The target was YtpR, a putative tRNA-binding protein from Bacillota. Its site combined a hydrophobic patch around Met88, Ile90 and Met103, a loop running from Gly65 to Pro67, and charged residues including Glu109, Asp111 and Lys119. All structures and binding effects here were computed, not measured in a laboratory.

Target sequence: MLTEAFLQKIKELFQQNGLQDALDIDLTSKFAVGYVQSKDPHENADKLSVCQVDVGSETLQIVCGAPNVEAGQKVVVAKPGAVMPSGMKIKAAELRGVPSSGMICSAKELDLPNSPQEKGILVLDESYQTGSPFNI

Starting nanobody: QVQLVESGGGLVQAGGSLRLSCAASGIILRLFNVAWYRQDPGKQRALVARIDTDDSTDYDDSVKGRFTISRDNAKNTVHLQMNSLKPEDTAVYYCNAKFGYSIYQYWGQGTQVTVSS

Predicted complex (target, then binder):
């Protein structure tokens, strides 16, 4: 039987050795239902769009190259700090001077079982609530 | 700690074949769009072949019918089979892994291919 004192000691040992990221017991999902508020062409890159995506608590600017992204869609957003099933860690970044903070995901990138193999981002039914955690 | 490591380059006579390999660690390549690029001295990298996550492929016209890109997901590796090589194929070849429809990507360090006449 594990006691509170024992668990606290384990957490302290991990922190003292710089391993706090490895002991992430209470993970908050970095995947959320987003609403694409706007889509504009990327000024310096063909076939890329600069999207403003509402994730409930904030609006994120995300650069996306999917052929099917459009304003008004419900989507899955990997926020900065998300670790994708592929091992990719999502970080704030920029492309040719245009910031991008997060990723609008496809079913393939989320590695969802029995998912459609369609091109493009995953577009959710409108019943999904903007800002809700998306469980993967 | 993500690495893409190319191998299989070298010197070959015109008409010969080479098989390039791109082995990945720290990521699962089957979930990436993977491509081979070439770079000539003083020029920008140019797309040679691409394989998307649905395994659809695309090739530069100059290599179509001669080069084949393929995946080996069990070994976390992508290959470029280069047949009927020409001196014009001489270049440094780079592996690129691009994640979805995002701006995120990784590059290998490149492997030299030299085709003598």
């Amino acid at each position: 039987m594990l006691t509170e004192a024992f668990l606290q000691k384990i957490k302290e040992l991990f922190q003292q050795n710089g391993l706090q990221d490895a002991l992430d017991i209470d993970l908050t999902s970095k995947f959320a239902v987003g609403y694409v508020q706007s889509k504009d062409p990327h000024e310096n890159a063909d076939k890329l769009s600069v999207c403003q995506v509402d994730v409930g608590s904030e609006t994120l600017q995300i650069v996306c190259g999917a052929p099917n992204v459009e304003a008004g869609q419900k989507v899955v957003v990997a926020k900065p700090g998300a670790v994708m099933p592929s091992g990719m860690k999502i970080k704030a970044a920029e492309l040719r001077g245009v910031p991008s903070s997060g990723m609008i995901c496809s079913a393939k990138e989320l590695d969802l079982p029995n998912s459609p193999q369609e091109k493009g981002i995953l577009v959710l039914d409108e019943s999904y609530q903007t800002g809700s955690p998306f469980n993967i | 700690q993500v690495q893409l490591v190319e191998s299989g380059g070298g010197l070959v006579q015109a008409g010969g074949s080479l098989r390039l390999s791109c082995a990945a660690s720290g990521i699962i390549l089957r979930l990436f769009n993977v491509a081979w690029y070439r770079q000539d001295p003083g020029k920008q990298r140019a797309l040679v072949a691409r394989i998307d996550t649905d395994d659809s492929t695309d090739y530069d016209d100059s290599v179509k019918g001669r080069f084949t890109i393929s995946r080996d997901n069990a070994k976390n590796t992508v290959h470029l089979q280069m047949n009927s090589l020409k001196p014009e194929d001489t270049a440094v070849y780079y592996c690129n892994a691009k994640f979805g429809y995002s701006i995120y990507q990784y590059w290998g360090q490149g492997t030299q291919v030299t085709v003598s006449s």

Numbering runs sequentially along each chain, without an antibody scheme. The nanobody's CDR1 loop lay against target Ser86 and Asp111, while CDR3 covered the hydrophobic patch and the Gly65 loop. Each step modified the best design so far, the parent, and only improvements were carried forward.

With the parent as the baseline, Gly26Ser left predicted affinity about level. The CDR1 glycine only grazed target Ser86 and Gly87, and serine added similarly faint contacts, including with target Ala22.

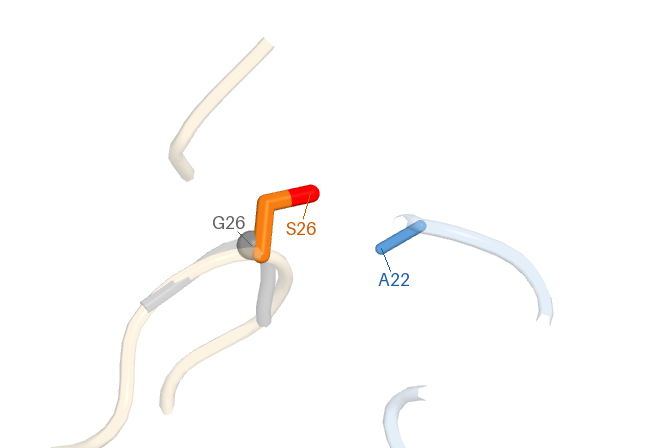
Gly26Ser near target Ala22, with the old side chain gray, the new one orange and target residues blue. In every panel, a dashed line is a polar contact in that particular model; the text follows the consensus of the predictions, so the two can differ.

Ile28Arg was predicted to help binding and was kept. Arginine preserved the packing and backbone hydrogen bond with target Ser86 and added a salt bridge to Asp111. A polar side chain may suit this charged edge better than isoleucine.

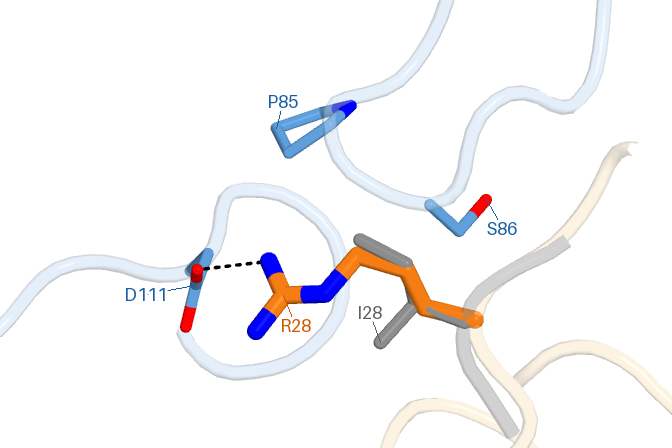
Ile28Arg beside target Pro85, Ser86 and Asp111.

The Tyr104Ile variant had lower predicted affinity than the parent. In CDR3, tyrosine had rested on target Met88 and Ile90 and hydrogen-bonded to the Lys91 backbone. Isoleucine lacks both ring and hydroxyl, and the variant could not be placed reliably.

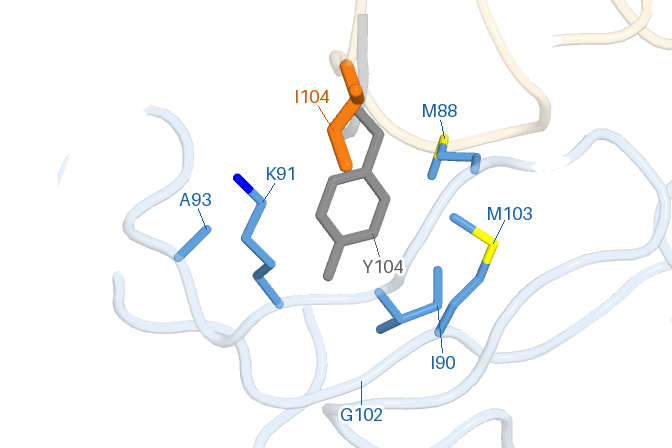
Tyr104Ile among target Met88, Ile90 and Lys91.

Modelled binding after Phe32Tyr + Gly100Gln + Tyr101Ile + Tyr104Ser was much weaker, with no dependable pose. The set removed Tyr101's ring from the target's Gly65 loop and Tyr104's from the hydrophobic patch, though no single substitution could be blamed.

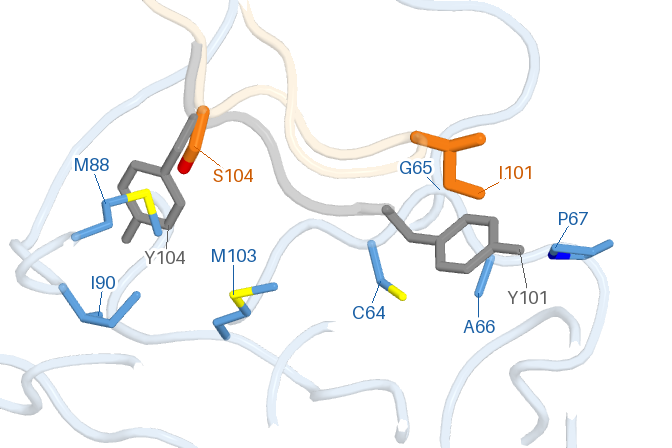
Tyr101Ile and Tyr104Ser overlaid on the parent's pose, near target Gly65, Pro67 and Met88.

Relative to the parent, Tyr104Leu lowered predicted affinity and left the pose uncertain. As with isoleucine, an aliphatic side chain introduced alone apparently could not replace tyrosine's contacts with target Met88, Ile90 and Lys91.

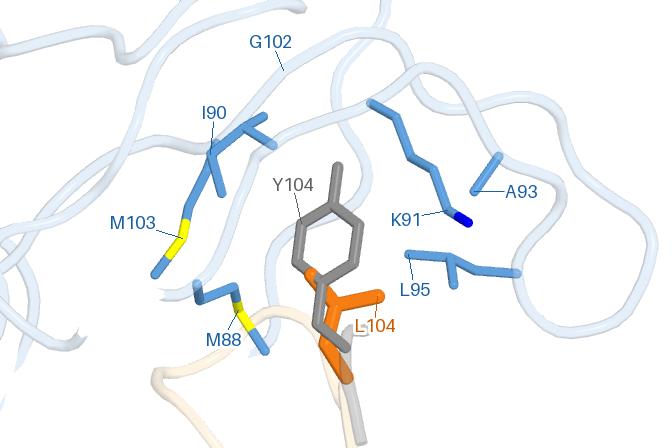
Tyr104Leu near target Met88, Ile90 and Leu95.

Gly26Ser + Phe32His + Tyr104Leu + Tyr106Leu was roughly neutral for predicted binding. His32 added a hydrogen bond to target Ser86, both leucines touched target Met88, and Leu104 also reached target Leu95. The accompanying substitutions seemingly offset the cost of Tyr104Leu.

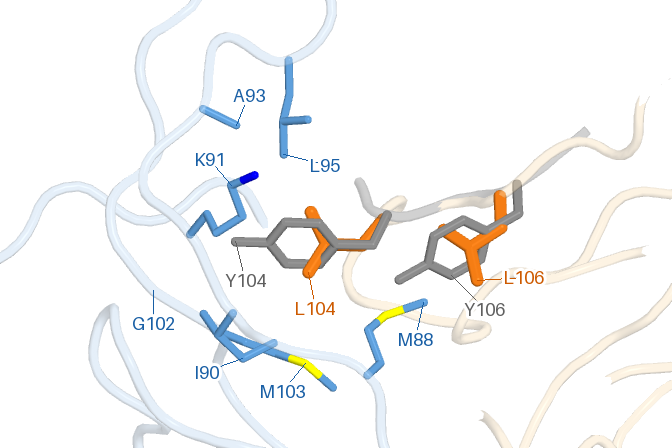
Tyr104Leu and Tyr106Leu near target Met88 and Leu95.

For Phe99His + Tyr101Ser + Ser102Val, computed affinity was lower. His99 hydrogen-bonded to target Ser86, but neither it nor Val102 retained contact with target Met103. Ser101 lost tyrosine's entire hold on the target's Gly65 loop and Gly120, a plausible contributor to the decline.

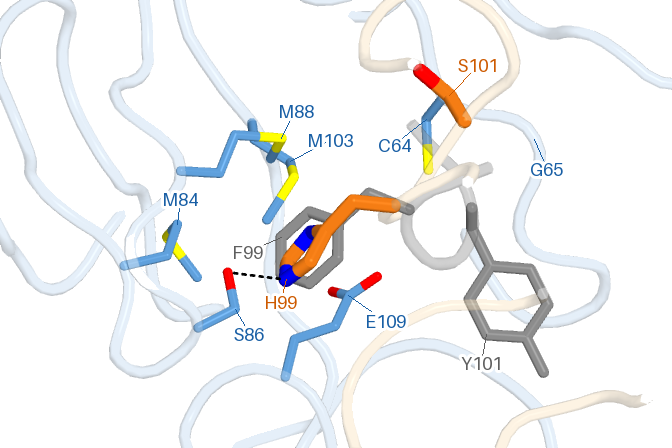
Phe99His and Tyr101Ser with target Gly65, Ser86 and Met103.

Predicted binding after Ile27Leu + Phe99Val + Tyr101Trp + Ile103Leu was about the same. Val99 kept only target Met88 and Glu109, and Leu103 shifted to target Leu48. Trp101 still covered the target's Gly65 loop and also reached Lys119, suggesting that another aromatic ring could serve there.

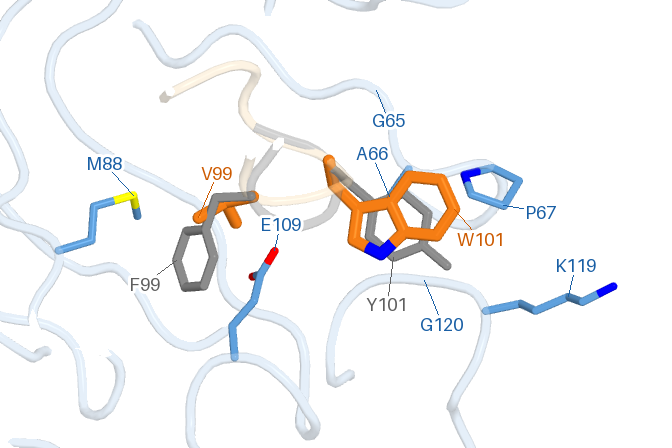
Tyr101Trp and Phe99Val with target Pro67, Met88 and Lys119.

Against the parent, Phe99Arg sharply lowered predicted affinity, and no reliable pose emerged. Phenylalanine had nestled among target Met84, Met88 and Met103. Burying a charge among these methionines was probably costly, even with the target's acidic Glu109 nearby.

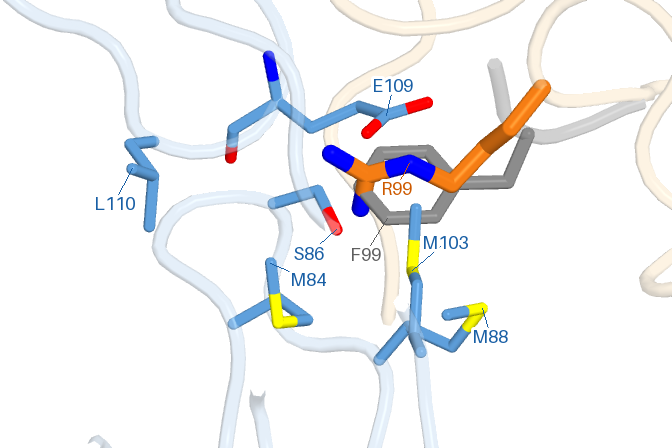
Phe99Arg overlaid on the parent's pose, among target Met84, Met88 and Met103.

Leu31Ile + Phe32Met + Tyr101Asp greatly hindered modelled binding and left the placement unresolved. The original CDR1 residues had both leaned on target Ser86. Aspartate put a short, charged group where a ring had covered the target's Gly65 loop, a likely but unisolated cause.

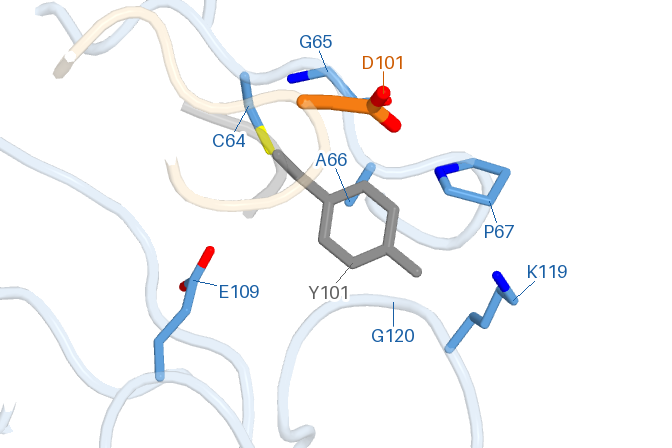
Tyr101Asp near target Gly65, Pro67 and Glu109.

The Phe32Tyr + Phe99Arg + Ile103Arg + Tyr106Phe variant had far lower predicted affinity and no trustworthy pose. It repeated Phe99Arg, damaging by itself, and introduced another charge where Ile103 had touched target Val63, Ala93 and Leu95.

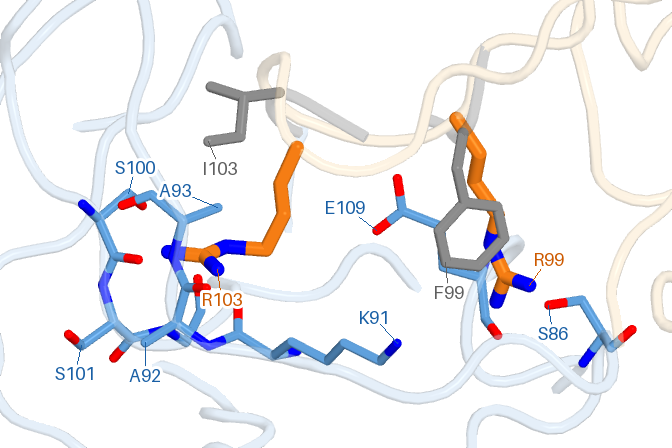
Phe99Arg and Ile103Arg overlaid on the parent's pose, near target Ser86, Ala93 and Glu109.

Computed binding after Arg28Thr was essentially unchanged. Threonine retained the backbone hydrogen bond with target Ser86 but gave up the salt bridge to Asp111. That bridge alone therefore seemed not to explain arginine's earlier benefit.

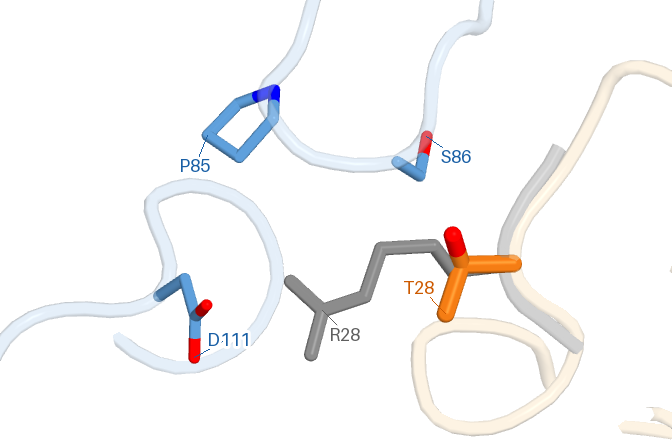
Arg28Thr beside target Pro85, Ser86 and Asp111.

Gly26Ile + Ile27Gly + Tyr104Trp kept predicted affinity near the parent's. Trp104 lay on target Met88 and Met103 without tyrosine's hydrogen bond to Lys91. Binder position 27 lost its contact with target Met88, and Tyr101 its bonds to target Gly65 and Glu109, at no evident net cost.

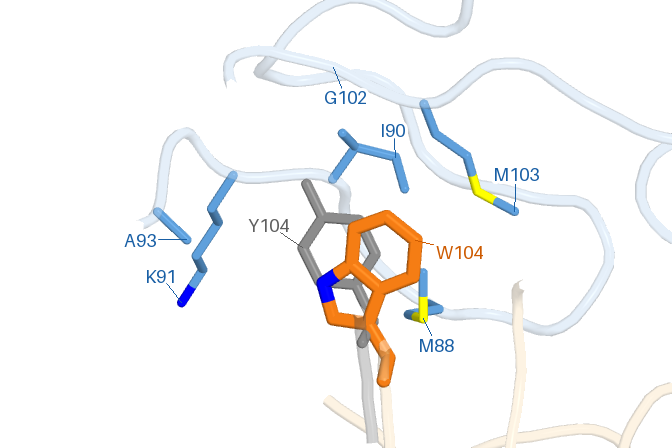
Tyr104Trp near target Met88, Ile90 and Met103.

For this binder, Tyr101Trp was predicted to be about neutral. Tryptophan preserved the loop packing and backbone bond with target Gly65, trading a hydrogen bond to Gly120 for contact with Lys119. The ring appeared to matter more than the hydroxyl.

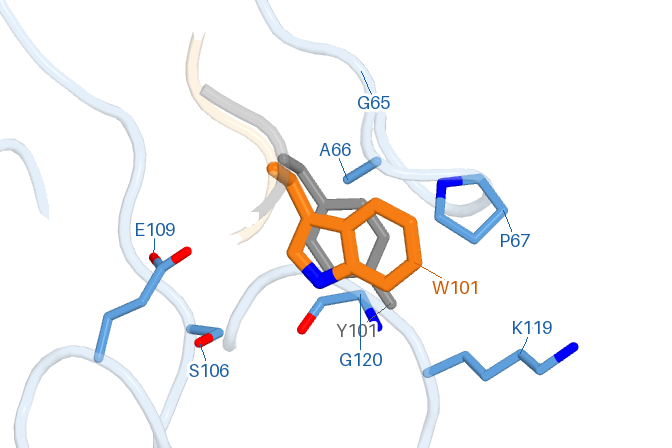
Tyr101Trp against target Gly65, Pro67, Lys119 and Gly120.

The Gly100Ala variant had much higher predicted affinity and became the parent. Alanine only brushed target Glu109, and the backbone bonds to that residue from binder positions 100 and 101 disappeared. Meanwhile Ile27 gained contact with target Gly87, and Tyr104 a hydrogen bond to the target's Gly102 backbone. These shifts hardly explain so large a gain. Alanine, being less flexible than glycine, may have steadied CDR3.

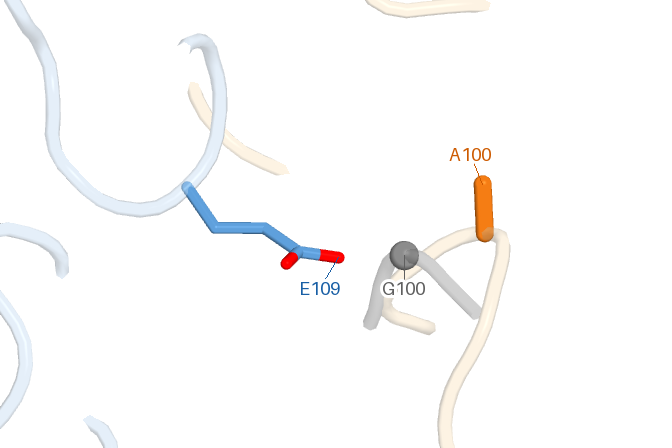
Gly100Ala beside target Glu109.

Modelled binding after Phe32Leu + Asn33Asp + Phe99Leu + Tyr104Phe was stronger, and the whole set was kept. Leu32 still met target Ser86 and Met88, Leu99 stayed on target Met88 and Met103, and Phe104 touched target Ile90 and Lys91 without tyrosine's hydrogen bonds. Asp33 made no lasting contact, but the binder's Asp52 and Asp54 in CDR2 formed salt bridges to target Lys119. Those may have contributed, though no substitution could be credited individually.

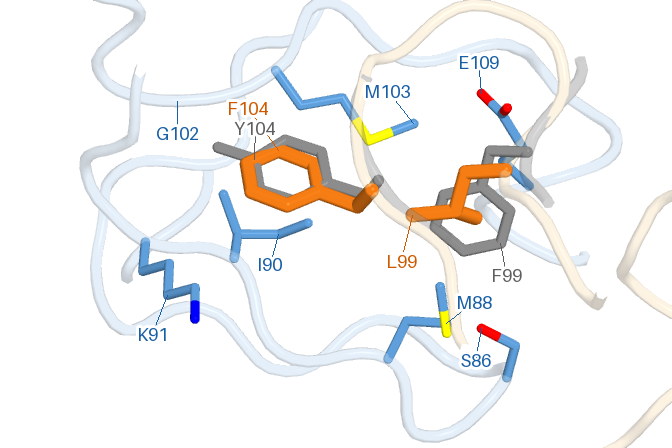
Tyr104Phe and Phe99Leu among target Met88, Ile90 and Met103.

Leu99Ala + Ser102His + Ile103Pro held predicted affinity near the new baseline. Ala99 retained only target Met88, and Pro103 only target Leu95. His102 perhaps compensated by reaching target Cys64 and hydrogen-bonding to the target's Ile104 backbone.

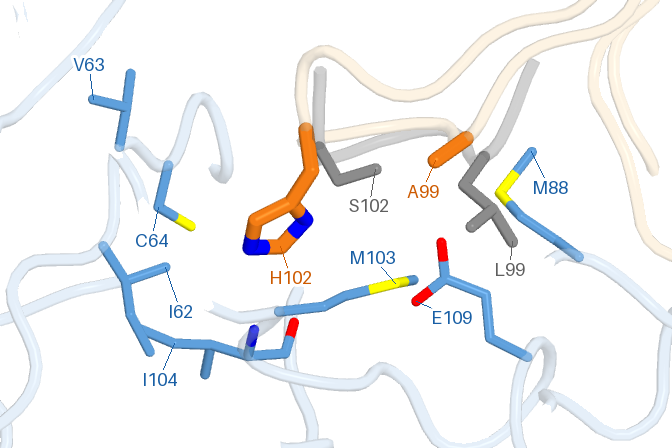
Leu99Ala and Ser102His near target Cys64, Met88 and Ile104.

Lys98Arg + Leu99Ala + Phe104Tyr helped predicted binding and was adopted. Arg98 merely skimmed target Met88, while Ala99 kept target Met88 and Met103 but lost Glu109. The restored Tyr104 spread across the hydrophobic patch and bonded to the target's Lys91 and Gly102 backbones, and Tyr106 gained a bond to the target's Lys89 backbone. This network plausibly helped, although the substitutions were not tested separately.

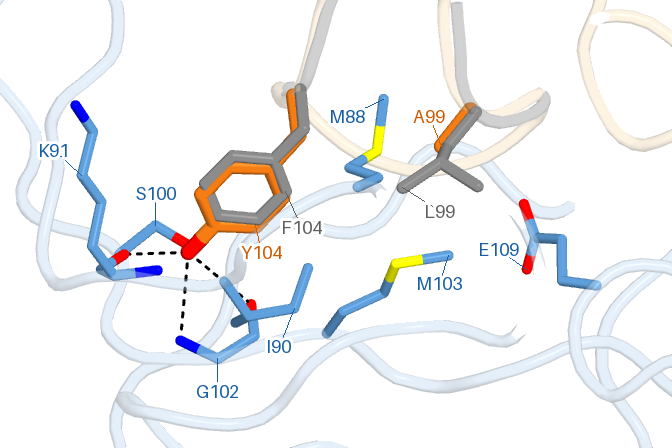
Phe104Tyr and Leu99Ala with target Met88, Lys91, Gly102 and Met103.

That design was the best overall, with predicted binding far stronger than at the start. It carried Ile28Arg + Phe32Leu + Asn33Asp + Lys98Arg + Phe99Ala + Gly100Ala, with position 104 back to tyrosine.

Final nanobody: QVQLVESGGGLVQAGGSLRLSCAASGIRLRLLDVAWYRQDPGKQRALVARIDTDDSTDYDDSVKGRFTISRDNAKNTVHLQMNSLKPEDTAVYYCNARAAYSIYQYWGQGTQVTVSS

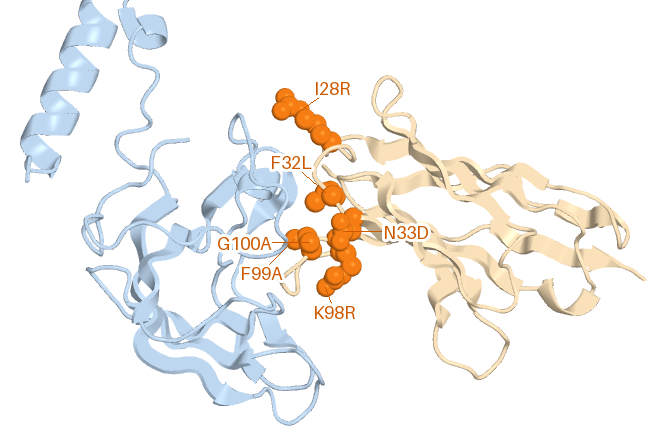
The final complex, with the target pale blue, the binder pale orange and side chains that differ from the start as orange spheres.

For this target, the predictions favored an interface carried by CDR3, with aromatic residues at binder positions 101 and 104. Tyrosine or tryptophan at 101 covered the target's Gly65 loop. Tyrosine at 104 combined hydrophobic packing with hydrogen bonds to the target backbone, although phenylalanine, tryptophan and leucine were tolerated alongside other substitutions. Alanine was strongly preferred to glycine at 100. Position 99 suited a nonpolar side chain, which could be as small as alanine, while the binder's Ile103 and Tyr106 completed the hydrophobic contact.

Around that core, the favored design held target Ser86 through the backbone of binder residue 28, where arginine and threonine fared alike, and through its own Leu31 and Leu32. Charges paired up at the rim: Arg30 with target Asp111, Asp52 with target Lys119, and Asp54 with target Lys108. The predictions argued against arginine at binder position 99, a lone swap to leucine or isoleucine at 104, and combinations that removed the aromatic ring from 101.